# Mutating a minibinder against a bacterial RNA methyltransferase

A tyrosine stands out in the site studied here, a largely helical patch of a bacterial RNA methyltransferase that is otherwise rich in lysine and arginine. A 93-residue minibinder was modelled against this patch. All structures and binding outcomes below came from computer prediction, and none was measured.

Target sequence: MISKGNLKYIRSLQIKKYRGQHQAFTVEGEKSVTELLHSDFEIEAVFATEKFLQKHTTLLKKGFAVEQVTEEELAKAGSLESNNAALAIAKMKPAQSFQWNEQELVLALDEVRDPGNLGTIIRIADWYGLTSIVLSETSADFYNQKVINATMGSFTRVTPHYVNLKDFLKARPTNFPIFGAALQGENVHRLALQPTGVLIMGNEAHGIRPEIMDLVTQPIKIPGRGGAESLNVGTATAILLDNFFRNI

Starting binder: QLTFFEEVDQITDEFIEKLEEEGIEFTEDDVDEAAFNVAFEFLLIEDDNDGNLSYDEKSDIIDKAARKQAKKNFGGNIDAKDILKDIVLDMYS

The binder's first helix presented F4, F5 and E7, while its second presented D29, D32, F36, F40, L43 and D47. Each step made one mutation in the current lead, the best design so far, and was compared with it.

## The first helix

The first step was F5I. The binder's F5 had rested against G5, K8 and Y9 on a target helix. Predicted binding was much stronger, and this variant became the current lead. I5 kept the target's G5 and K8 but left Y9, and the neighbouring binder residue F4 gained contact with K8. The salt bridge from binder E7 to target K17 was lost. A compact, branched side chain may have let the helices settle together better than a ring did.

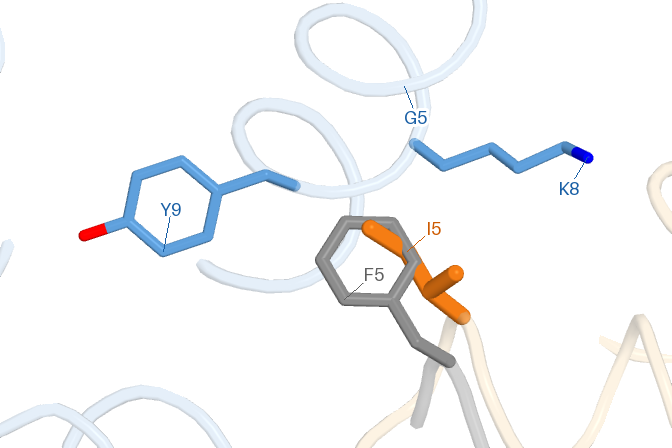
F5I beside target G5, K8 and Y9, with the old side chain in gray, the new one in orange and target residues in blue. Each close-up shows one of several predicted models, with close polar atoms joined by dashes; only those that persist from model to model count as bonds in the text.

F4Y added a hydroxyl to the binder ring that lay against the target's K8, S12 and Y18. The modelled interface deteriorated sharply. Y4 retained only K8, suggesting that the space by S12 and Y18 had no room or hydrogen-bond partner for the added polar group.

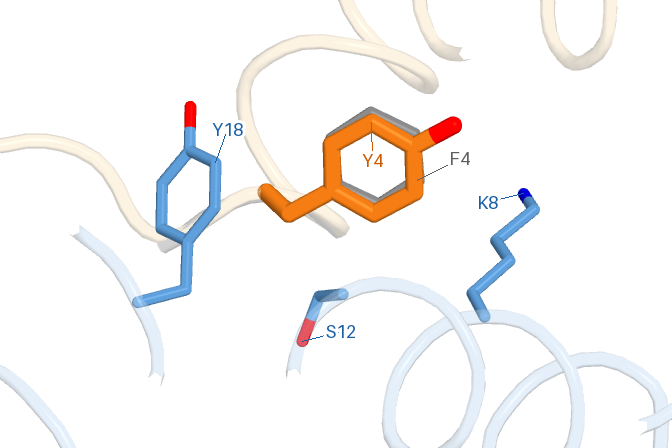
F4Y with target K8, S12 and Y18.

## The second helix and the N-terminal loop

In the binder's second helix, L44I replaced a leucine that only grazed target Q14 and I15. The mutation was predicted to be tolerated, without real gain, so leucine stayed. I44 made firmer contact with I15, but the two similar hydrocarbons appeared interchangeable here.

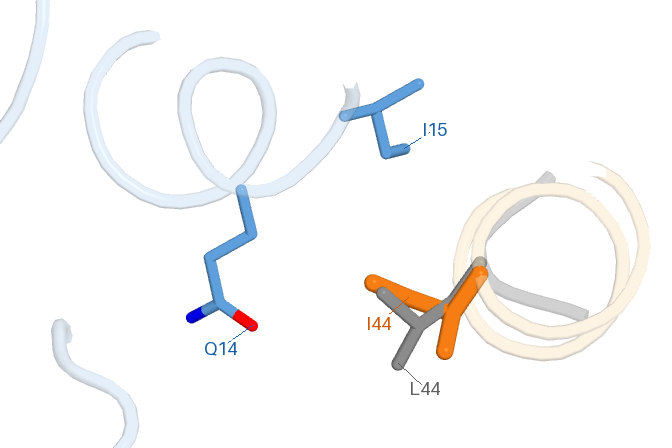
L44I with target Q14 and I15.

Q1H altered the binder's first residue, which brushed the target's Q21. Predicted binding was essentially unchanged, and the mutation was not kept. Histidine made equally faint contact, as might be expected at a loose chain end.

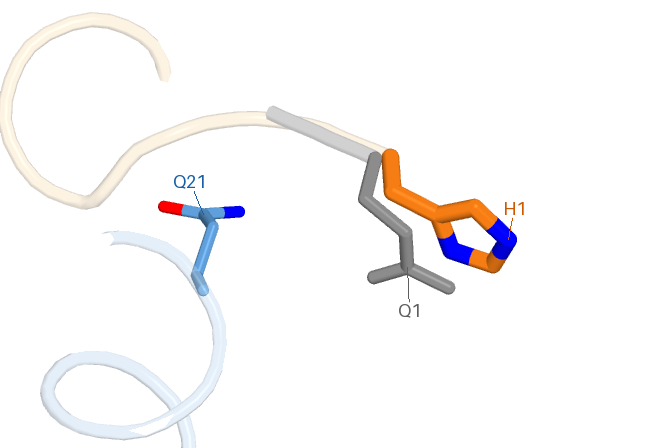
Q1H with target Q21.

L44P returned to the binder leucine at the fringe of target Q14 and I15. It came out far behind in the prediction, and the binder could no longer be placed reliably. Proline lacks the backbone NH that a helix needs, so it probably distorted the helix carrying much of the interface.

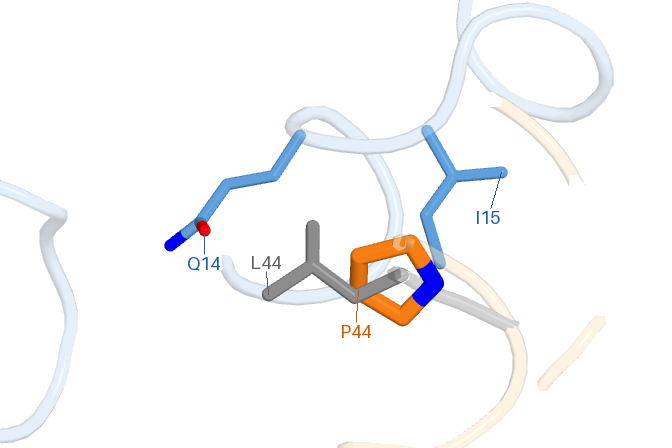
L44P laid onto the earlier design's pose, with target Q14 and I15.

D47H replaced a binder aspartate that leaned on target I15 and hydrogen-bonded to the backbone of K16. Predicted binding was much weaker. H47 touched K16 but lost both original interactions, and the return of the bridge from binder E7 to target K17 did not compensate. A small carboxylate, well suited to accepting a backbone hydrogen bond, was probably hard to mimic with a ring.

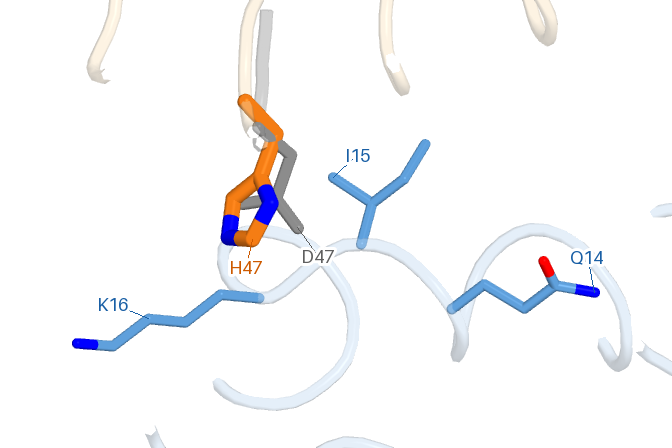
D47H with target Q14, I15 and K16.

Back in the binder's N-terminal loop, L2Y changed a residue whose backbone hydrogen-bonded to target Q21. The variant came out level in the prediction and was set aside. Y2 made the same bond, which likely explains why the side chain mattered little.

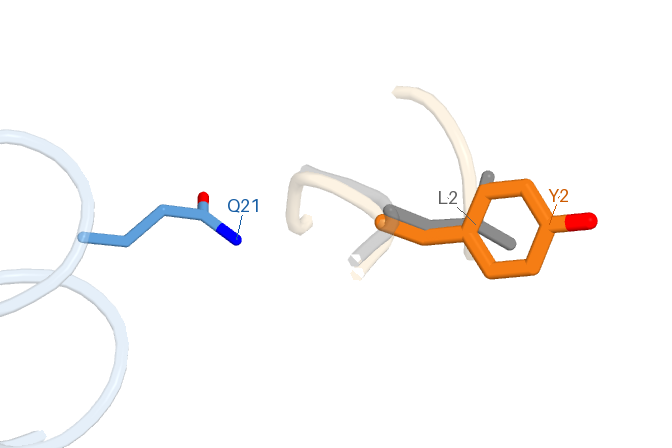
L2Y with target Q21.

## Around the target's Y18

E7R reversed the charge of a binder glutamate that lay against target Y18 and hydrogen-bonded to it. This was predicted to be highly damaging. R7 scarcely reached Y18, and binder F4 lost contact with target K8. Besides giving up the hydrogen bond, arginine may have been repelled by nearby target lysines such as K17.

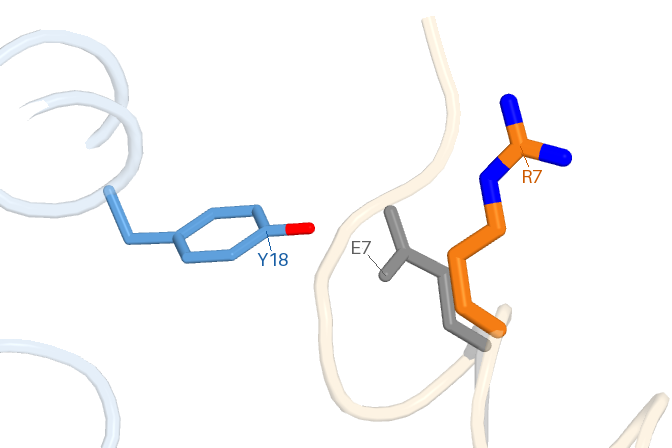
E7R with target Y18.

L43W enlarged the leucine that met target Y18 from the binder's second helix. The modelled interface deteriorated severely, leaving no dependable binding arrangement to inspect. The indole may simply have been too large for the space that leucine filled.

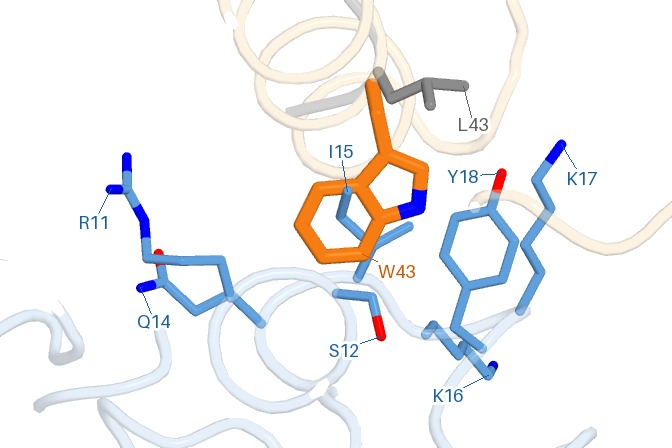
L43W laid onto the earlier design's pose, with target R11, S12 and Q14 through Y18.

## Along the target's K8, R11 and I15

D32Q removed the charge from a binder aspartate that formed a salt bridge with target K8. Predicted binding was weaker. Q32 only skimmed target K4, and a neutral amide apparently could not replace the attraction between opposite charges.

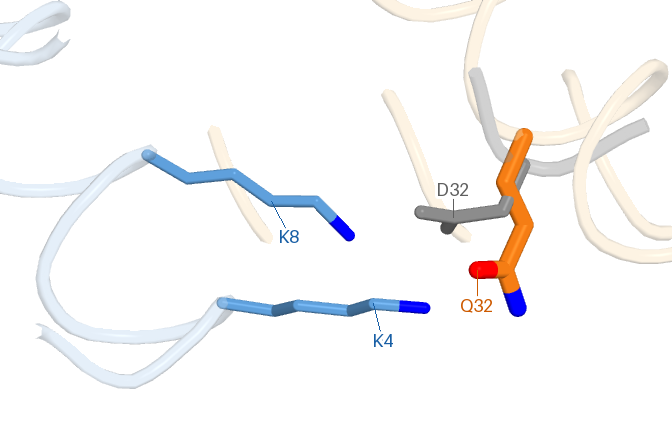
D32Q with target K4 and K8.

F40W enlarged the binder ring resting on the target's R11, Q14 and I15. The prediction called it a draw, and phenylalanine remained. W40 kept R11 and Q14 and added a hydrogen bond to the R11 backbone, but lost I15. These changes may have cancelled out.

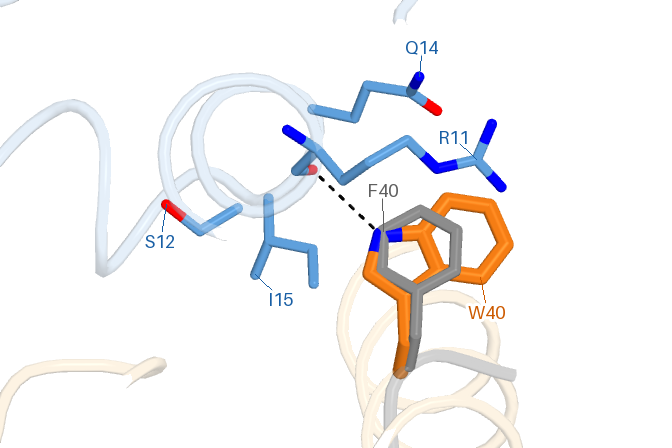
F40W with target R11, S12, Q14 and I15.

F40Q put a polar side chain in place of that same ring against target R11, Q14 and I15. It fell far behind in the prediction. Q40 lay along R11 and hydrogen-bonded to both its backbone and its side chain. Binder L44 drew closer to target Q14 and I15, while binder F4 lost target K8. The new bonds probably did not repay the loss of nonpolar surface, since polar groups must shed water to pair up.

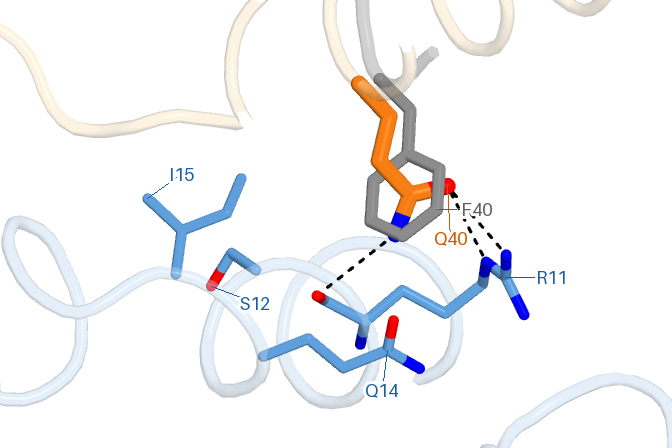
F40Q with target R11, S12, Q14 and I15.

D47L swapped the binder aspartate at target I15 and the K16 backbone for a hydrocarbon of similar shape. The mutation was predicted to be very damaging, and no trustworthy placement emerged. Leucine's side chain cannot accept a hydrogen bond, so shape alone seemed insufficient.

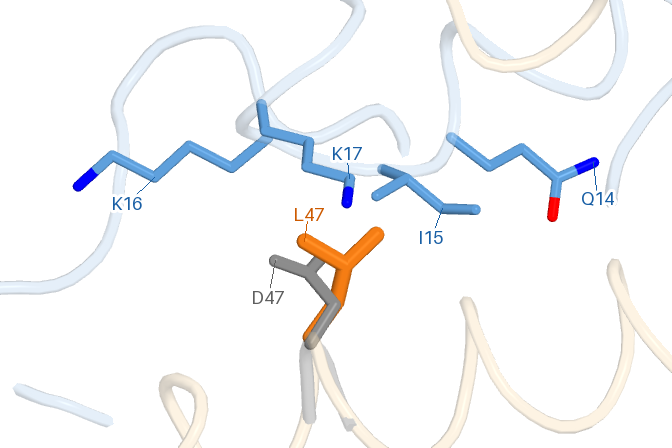
D47L laid onto the earlier design's pose, with target Q14, I15, K16 and K17.

D32W exchanged the binder's salt bridge to target K8 for a large aromatic group. Predicted binding was far weaker. W32 lay against target K4 and K8, and binder D9 took up a bridge to K8, but binder E7 no longer rested against target Y18. As with glutamine, the missing charge was a likely cause, perhaps compounded by bulk that shifted the binder.

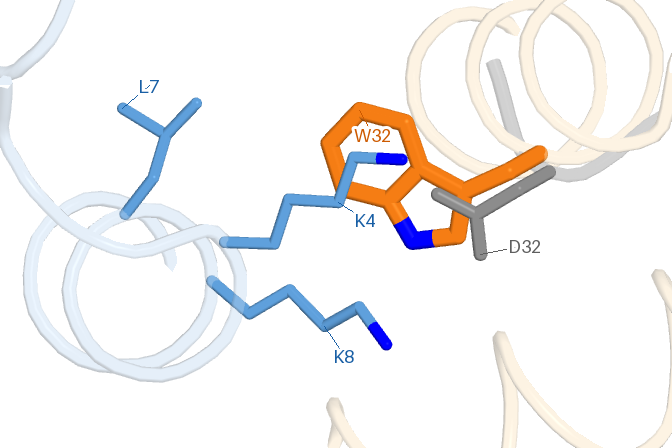
D32W with target K4, L7 and K8.

F40I placed a smaller, branched hydrocarbon where the binder's phenylalanine met target R11, Q14 and I15. It came out ahead in the prediction and joined F5I in the current lead. I40 touched only R11, but binder F36 gained target L7 and binder L44 gained target I15. Isoleucine may have let its neighbours approach while keeping the nonpolar character that glutamine lacked.

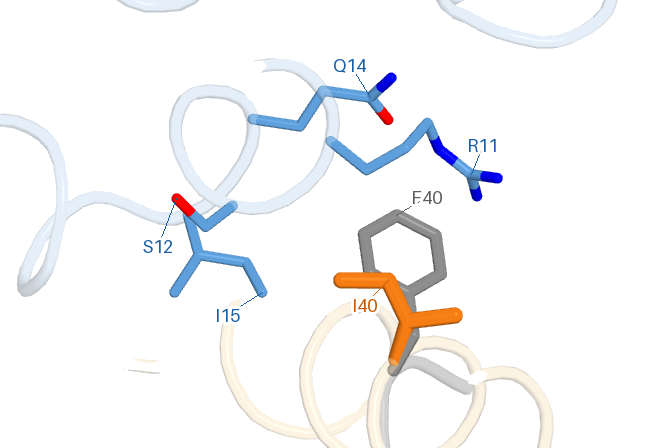
F40I with target R11, S12, Q14 and I15.

## The far end of the second helix

D47E lengthened the binder acid that touched target I15 and bonded to the K16 backbone. The modelled interface deteriorated, though less than with histidine or leucine. E47 preserved both interactions and added a salt bridge to target R19. Binder E7 also regained target K17, while binder I5 lost target G5. The contacts did not clearly explain the setback, although the extra length may have nudged the binder out of position.

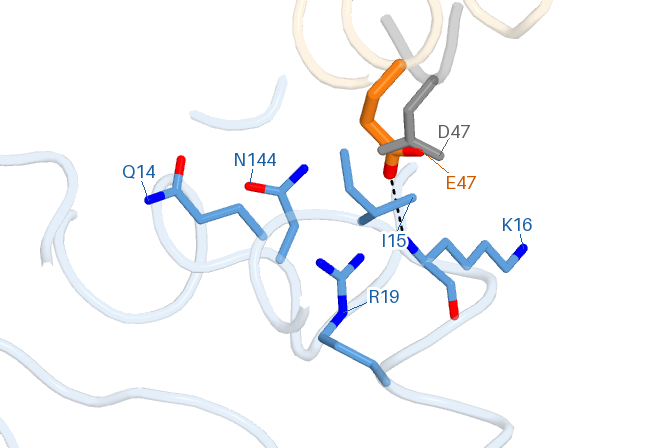
D47E with target Q14, I15, K16, R19 and N144.

E46L replaced a binder glutamate that had no persistent contact with the target. Predicted binding hardly moved, and the mutation was not retained. L46 likewise stayed clear of the target, and the bridge from binder E7 to target K17 reappeared without evident benefit.

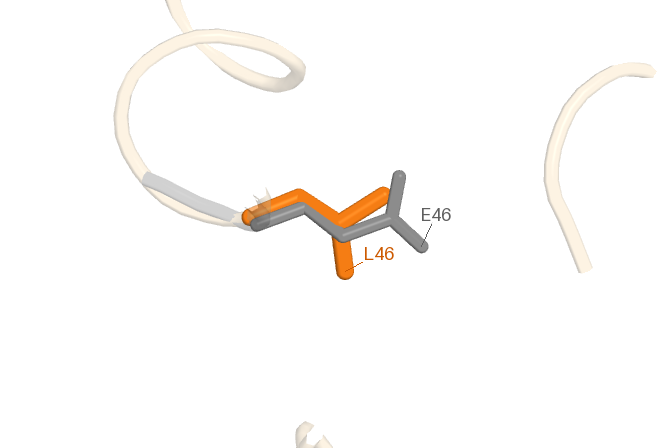
E46L, with no target residue close enough to be drawn.

## What this target asks of a binder

The best design was F5I/F40I, with a confidently modelled interface and much stronger predicted binding than the starting binder.

Final binder: QLTFIEEVDQITDEFIEKLEEEGIEFTEDDVDEAAFNVAIEFLLIEDDNDGNLSYDEKSDIIDKAARKQAKKNFGGNIDAKDILKDIVLDMYS

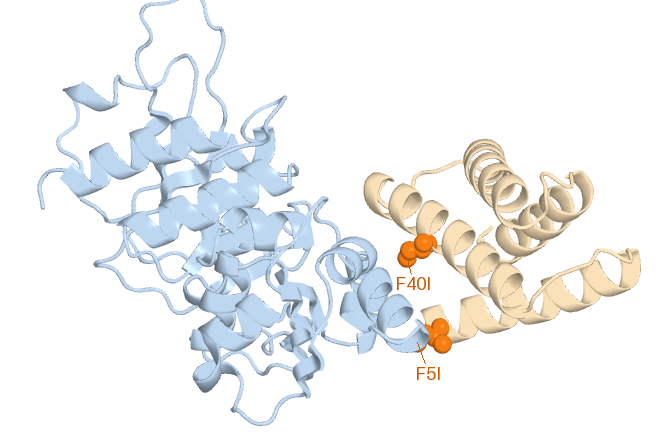
The final complex, with the target in pale blue, the binder in pale orange and the side chains that differ from the start as orange spheres.

The predictions favored closely fitted nonpolar side chains along the target helix. Isoleucine suited binder position 5, against target G5 and K8, and position 40, against target R11. Phenylalanine was preferred at binder position 4, by target K8, S12 and Y18, and leucine at position 43, by target I15 and Y18.

Around this core, the predictions favored acids: binder E7 for target Y18, D32 for target K8, and the short D47 for the target's K16 backbone. The final model also set binder F36 against target L7, K8 and R11, and bridged binder D29, D48 and D50 to target K4, K146 and R113, respectively. Those four positions were never mutated, so their importance remained untested.

Binder positions 1, 2 and 46 tolerated the substitutions tried, and position 44 accepted isoleucine. The predictions argued against proline in the second helix, extra bulk at position 43, added polarity at 4, a polar amide at 40, and neutralizing or reversing the acids at 7, 32 and 47. An added hydrogen bond or salt bridge was not by itself a sign of stronger predicted binding.